Side-chain chemistry at the interface between a minibinder and FtsK

The site studied on the cell division protein FtsK, from Bacillaceae, posed a problem of mixed chemistry. Methionines and aromatic rings lay close to serines, exposed backbone and positively charged arginines. A binder had to cover nonpolar surface while compensating any polar groups that it stripped of water.

Target sequence: MSDQYLSDEIAEKHYEEAKEFVIAMQAASVSMMQRRFRIGYMSAAKIIDCLEENGIIGPYEGSKPRKILIQK

Starting sequence of the 90-residue minibinder: SLSPEEDAKLLKDMKKFAVDLEKTTKRMAELAAKSPKSAPTVKKALAESSQIADDVKRKVAKSDDAEAHKTLEEIDKLGDKLFKIAEALL

Here is the predicted structure of the unmutated complex.
């Protein structure tokens, strides 16, 4: 699958808004995506995975916040 | 699944986090009500607390302890409140 975010239609639908939101908030977490878009865990996690794959946010660091790699 | 020792530590950490999150949420509400200049502080608090909350949720998914799941509901309610405070300052 190409397809990281294209295999999840809900994640694809929200991806560009999620990118803008994360840059504006300077924060990214699965729960933030769930709350912002009122979506389930799997789609929210897929958005986060796609943001990481596309270089918008840094990798998972446990309980530490993900780095936001694009500035406002 | 978690061992009894792991469940006990998780619950202890969760209860401390819930107390800290409640204090943080109240403080951020106060700062946001005073000035939109509070936005960087509120956003930082959201970033830190939401990542801890995500990590806690992953651990609770492995636990059968009913008190851990109840505590997670409390954490989720507090997290939603902090998120709304931060979102209003965008």
């Amino acid at each position: 699958m190409s397809d990281q975010y294209l295999s999840d239609e809900i994640a694809e639908k929200h991806y560009e808004e999620a990118k803008e939101f994360v840059i504006a908030m300077q924060a990214a977490s699965v729960s933030m995506m769930q709350r912002r878009f009122r979506i389930g865990y799997m789609s929210a996690a897929k958005i986060i995975d796609c943001l990481e794959e596309n270089g918008i946010i840094g990798p998972y660091e446990g309980s530490k916040p993900r780095k936001i790699l694009i500035q406002k | 699944s978690l061992s009894p020792e792991e469940d006990a530590k998780l619950l202890k950490d969760m209860k401390k986090f819930a107390v800290d999150l409640e204090k943080t949420t109240k403080r951020m509400a106060e700062l946001a009500a005073k000035s939109p200049k509070s936005a960087p502080t509120v956003k930082k608090a959201l970033a830190e607390s939401s990542q801890i909350a995500d990590d806690v949720k992953r651990k609770v998914a492995k636990s059968d302890d009913a008190e851990a799941h109840k505590t997670l509901e409390e954490i989720d309610k507090l997290g939603d409140k902090l998120f709304k405070i931060a979102e209003a300052l965008l």

All structures and binding effects described here came from computation, and none was measured. Each design made one edit to the parent, the best binder up to that point, and was compared with it.

1. Q51D shortened Gln51 in the binder's second helix, which hydrogen-bonded to the backbone of the target's Gly62 and lay along Ser63, Lys64 and Pro65. The model indicated greatly impaired binding. Aspartate kept only the contacts with Lys64 and Pro65, and the binder's Ser50 lost its bond to the target's Ser29. The shorter side chain probably could not replace glutamine's amide, which can donate a hydrogen bond to a backbone carbonyl.

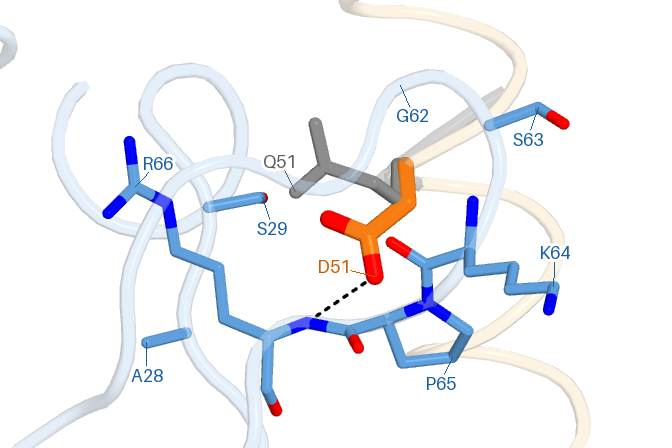
Q51D beside the target's Gly62, Ser63, Lys64 and Pro65, with the old side chain gray, the new one orange and target residues blue. Each close-up shows one of several predicted models, with close polar atoms joined by dashes; only those that persist from model to model count as bonds in the text.

2. L46F placed an aromatic ring in the second helix, where Leu46 rested against the target's Met25 and Met32. The edit raised predicted affinity, and this design became the parent. Phenylalanine retained both methionines and also reached the target's Ala27. Its broad face probably covered this nonpolar patch more fully, and methionine sulfur associates well with aromatic rings.

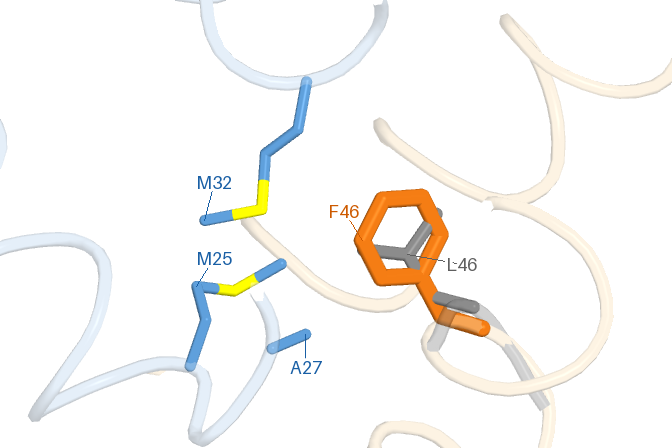
L46F with the target's Met25, Ala27 and Met32.

3. K23A removed a charge from the first helix, where Lys23 had no persistent contact with the target. The predicted outcome was essentially unchanged affinity, and the parent was kept. Alanine made no lasting contact either, as befitted a position away from the interface.

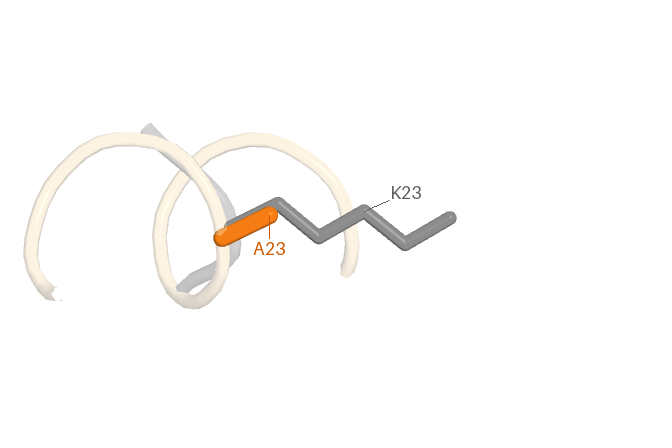
K23A, with no target residue near enough to be drawn.

4. A47Q enlarged Ala47 of the second helix, which sat against the target's Ala27. The edit hurt modelled binding badly. Glutamine added a hydrogen bond to the backbone of the target's Gln26 and a contact with Pro65, but the binder's Ser50 and Arg58 lost bonds to Ser31 and Tyr60, respectively. The longer side chain may have shifted the helix, costing more than it gained locally.

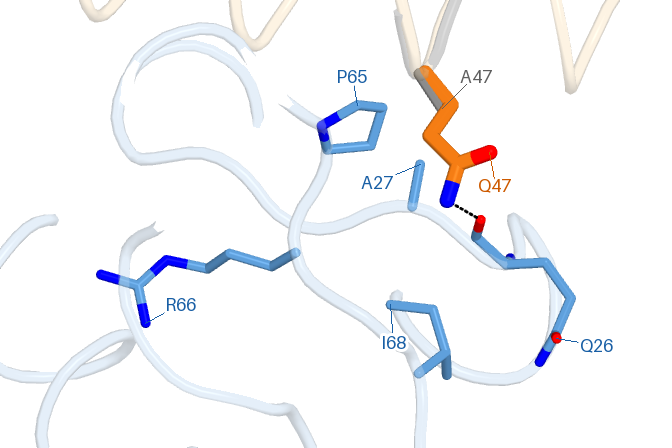
A47Q with the target's Gln26, Ala27 and Pro65.

5. D54N neutralized Asp54 of the second helix, which hydrogen-bonded to the backbone of the target's Val30 and Ser31 and to the Ser31 side chain. The model reported severely impaired binding. It could no longer place the binder reliably, so no new contacts could be assigned. A carboxylate accepts hydrogen bonds at both oxygens, and replacing one with an amide nitrogen plausibly broke the match with the backbone NH groups.

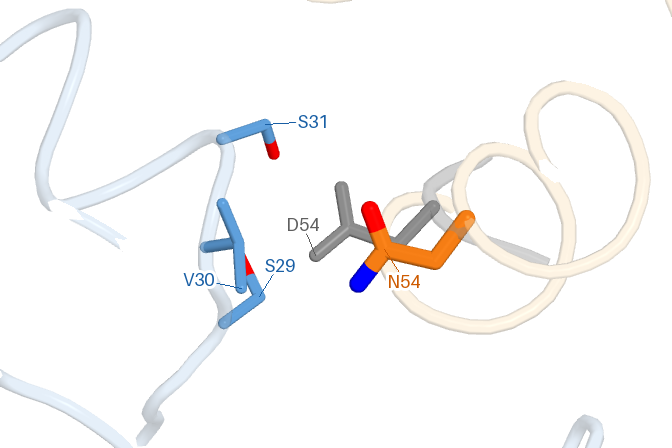
D54N with the target's Ser29, Val30 and Ser31.

6. D80F replaced Asp80 in the third helix, which lay against the target's Arg35 and formed a salt bridge with it. Predicted affinity was heavily compromised. The ring still touched Arg35 but offered its guanidinium group no hydrogen-bond acceptor, which suggested that this position needed a polar partner for the arginine.

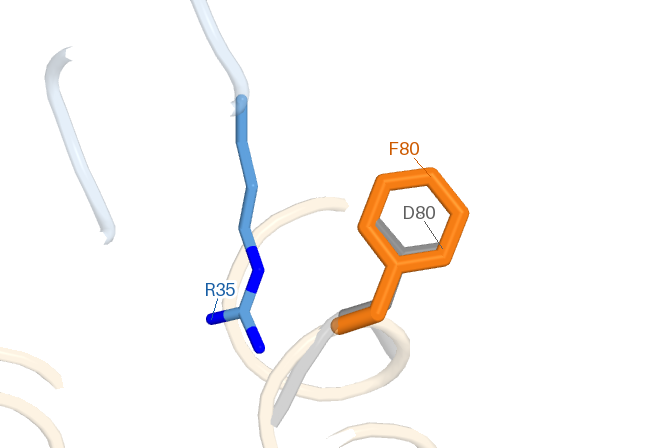
D80F with the target's Arg35.

7. F83V reduced Phe83 of the third helix, whose ring nestled among the target's Phe21, Met25, Arg35 and Arg36. The prediction was a large loss of affinity. No dependable bound arrangement emerged. Valine, although nonpolar, was presumably too short to fill the space between these side chains.

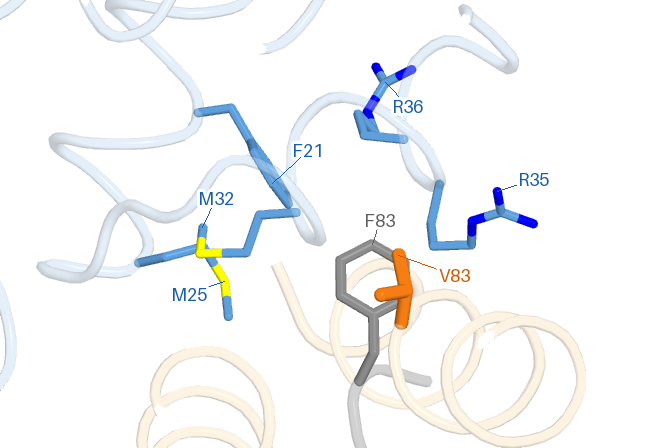
F83V with the target's Phe21, Met25, Met32, Arg35 and Arg36.

8. F83Y added a hydroxyl to the same ring, which in the parent touched the target's Phe21, Met25, Arg35 and Arg36. This hurt computed binding substantially. Tyrosine kept the other neighbors but lost Met25, and the binder's Arg58 no longer bonded to the target's Tyr60. Taken with the valine result, this suggested a pocket closely fitted to phenylalanine, with little tolerance for an added polar group.

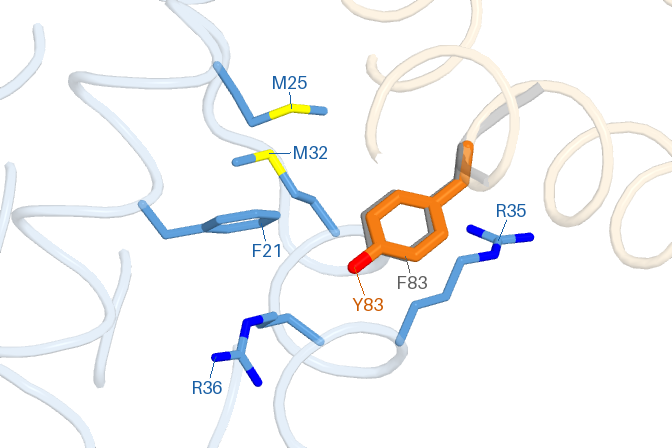
F83Y with the target's Phe21, Met25, Met32, Arg35 and Arg36.

9. E48I put a branched hydrocarbon in place of Glu48, which leaned on the target's Pro65 from the second helix. The model showed binding to be practically unaltered, and the edit was not retained. Isoleucine made the same contact, so the glutamate's charge appeared to contribute little.

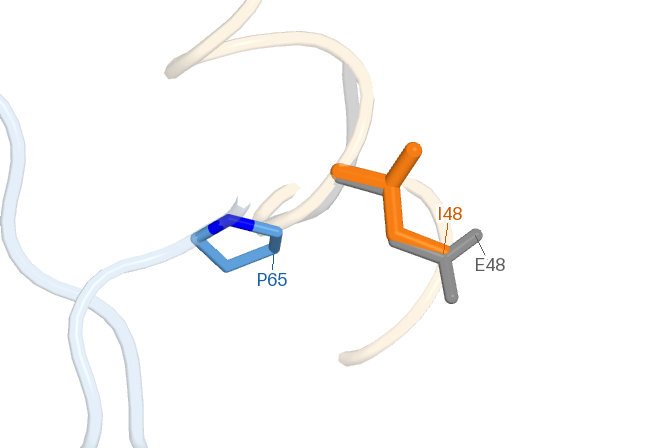
E48I with the target's Pro65.

10. E87Q neutralized Glu87 of the third helix, which in the parent only grazed the target's Phe21, Met25 and Arg36. The edit largely spared predicted affinity, and the parent stood. Glutamine remained equally peripheral, so the charge seemed dispensable. The bond from the binder's Arg58 to the target's Tyr60 also disappeared, which argued against blaming its loss for earlier outcomes.

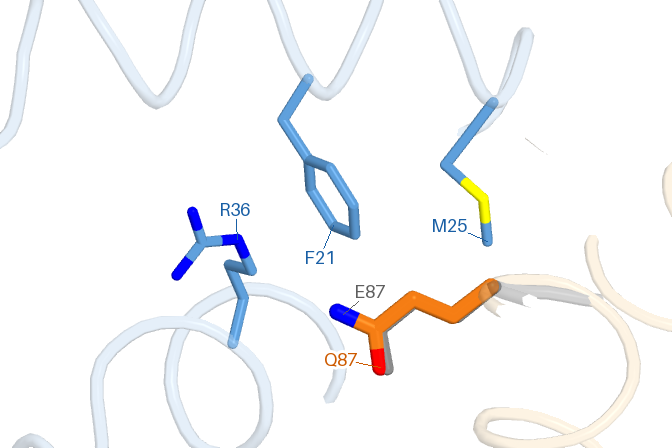
E87Q with the target's Phe21, Met25 and Arg36.

11. G79K introduced a long, positive side chain at Gly79 of the third helix, which just brushed the target's Arg35. A steep fall in affinity was predicted. The binding position became uncertain. Lysine probably crowded a spot where the helix passed close to the target, and repulsion from Arg35 may have added to the cost.

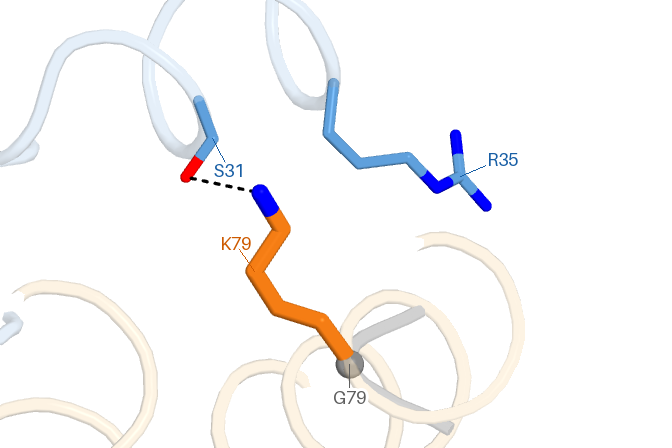
G79K with the target's Ser31 and Arg35.

12. D54T substituted a small, branched alcohol for the aspartate that bonded to the target's Val30 and Ser31. Modelled binding suffered greatly. The binder adopted a different pose, with threonine against the target's Ala45. Since neither neutral replacement preserved the complex, the carboxylate appeared to be what anchored the binder at this segment of backbone.

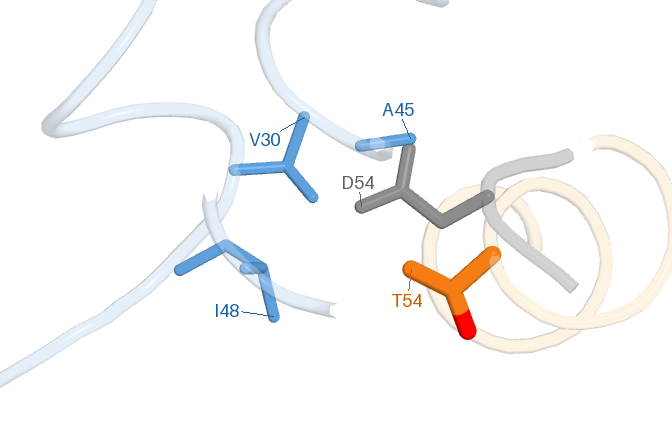
D54T with the target's Val30, Ala45 and Ile48, the old binder being laid onto the new pose.

13. A86T enlarged Ala86 of the third helix, which rested on the target's Met25. The model gave much weaker binding. Threonine scarcely reached Met25, the binder's Lys43 lost its bond to the backbone of the target's Ala24, and the binder's Phe46 and Ala47 withdrew from Ala27. The branched, polar side chain probably disturbed this snug patch, despite new bonds from the binder's Lys57 to the target's Ser31 and Gln34.

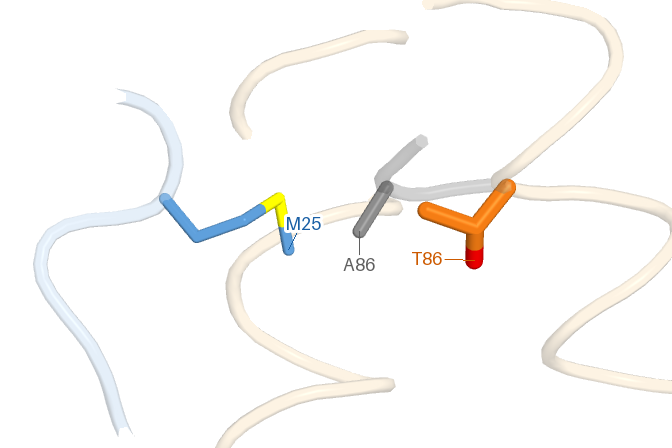
A86T with the target's Met25.

14. D80N converted the aspartate that was salt-bridged to the target's Arg35 into its amide. Predicted affinity was about the same, and the parent was kept. Asparagine stayed against Arg35 and hydrogen-bonded to it. Set beside D80F, this implied that a compact acceptor sufficed here even without a charge, in contrast to position 54.

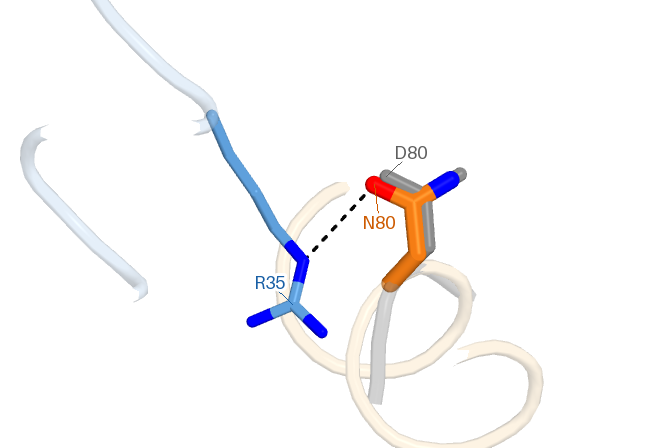
D80N with the target's Arg35.

15. A53E added an acid to the second helix at Ala53, which had no stable contact with the target. The predicted outcome was a gain of affinity, and this design, which also carried L46F, became the parent. Glutamate formed a salt bridge with the target's Arg35, engaging it from a second helix of the binder, and this was the likeliest source of the gain. The binder's Lys57 also bonded to the target's Ser31 and Gln34, although the same bonds had not rescued A86T.

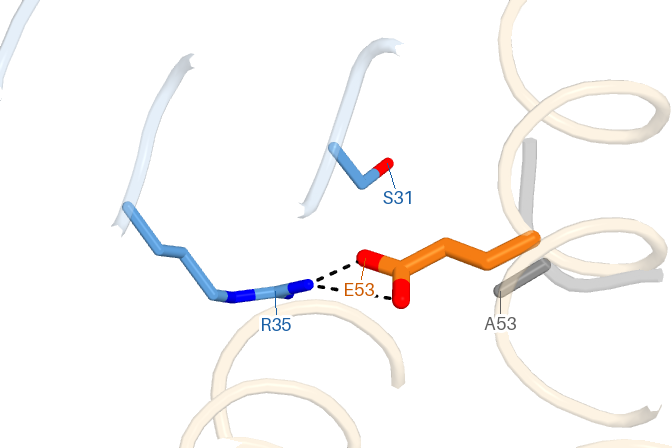
A53E with the target's Ser31 and Arg35.

16. G79Y placed a large, uncharged ring at the glycine that lightly touched the target's Arg35. The edit hurt predicted binding severely. Tyrosine pressed against the target's Ser31 and Arg35, while the binder's Ser50 and Lys57 lost their bonds to Ser29 and Ser31, respectively. Because lysine had also been costly, bulk was the simplest common explanation.

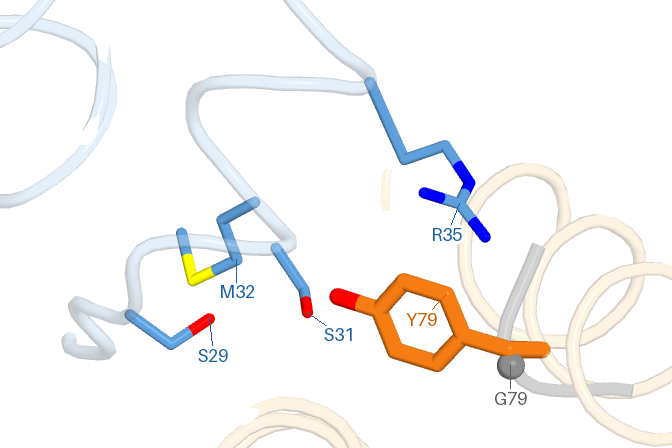
G79Y with the target's Ser29, Ser31, Met32 and Arg35.

17. E48S shortened the glutamate that lay against the target's Pro65. The model indicated little change in binding, and the parent was retained. Serine made only glancing contact with the target's Ser63 and Pro65. As isoleucine had been tolerated too, this position seemed to add little to the interface.

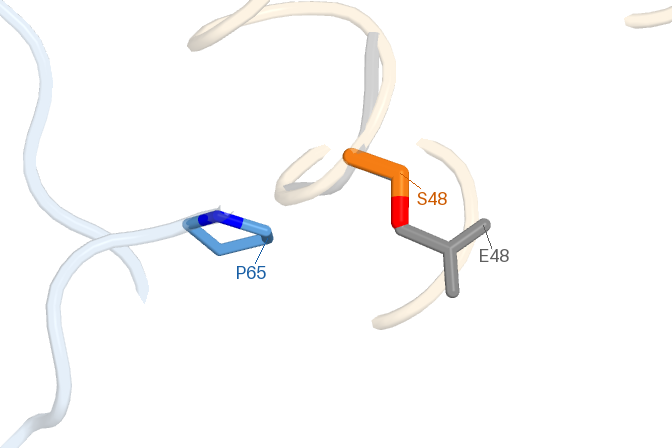
E48S with the target's Pro65.

The best design was L46F+A53E, which had a confidently modelled interface and was predicted to bind better than the starting minibinder.

Final sequence: SLSPEEDAKLLKDMKKFAVDLEKTTKRMAELAAKSPKSAPTVKKAFAESSQIEDDVKRKVAKSDDAEAHKTLEEIDKLGDKLFKIAEALL

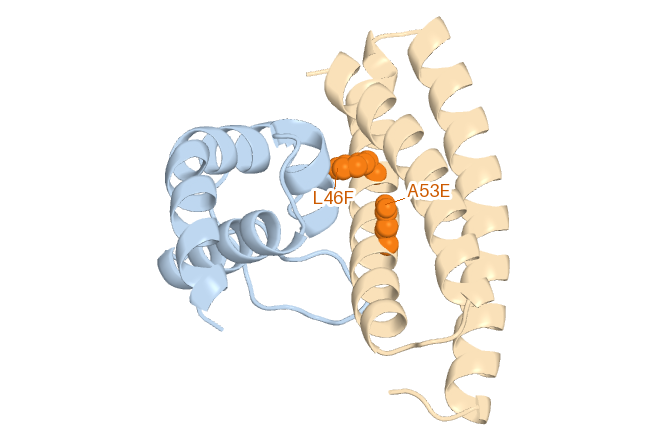
The whole final complex, with the target pale blue, the binder pale orange and the side chains that differ from the start as orange spheres.

The predictions favored a binder that met this target in three ways. Its nonpolar patch around Phe21, Met25, Ala27 and Met32 was best covered by phenylalanines at binder positions 46 and 83, with alanines at 47 and 86. Its polar backbone called for aspartate at binder position 54, facing Val30 and Ser31, and glutamine at 51, reaching Gly62. Its Arg35 was best served by glutamate at binder position 53 and a compact acceptor, aspartate or asparagine, at 80. Binder positions 23, 48 and 87 tolerated the edits tried. The predictions disfavored neutralizing Asp54, shortening Gln51, shrinking or hydroxylating Phe83, placing a nonpolar ring at 80, and adding bulk at Ala47, Gly79 or Ala86, where the binder seemed to have no room to spare.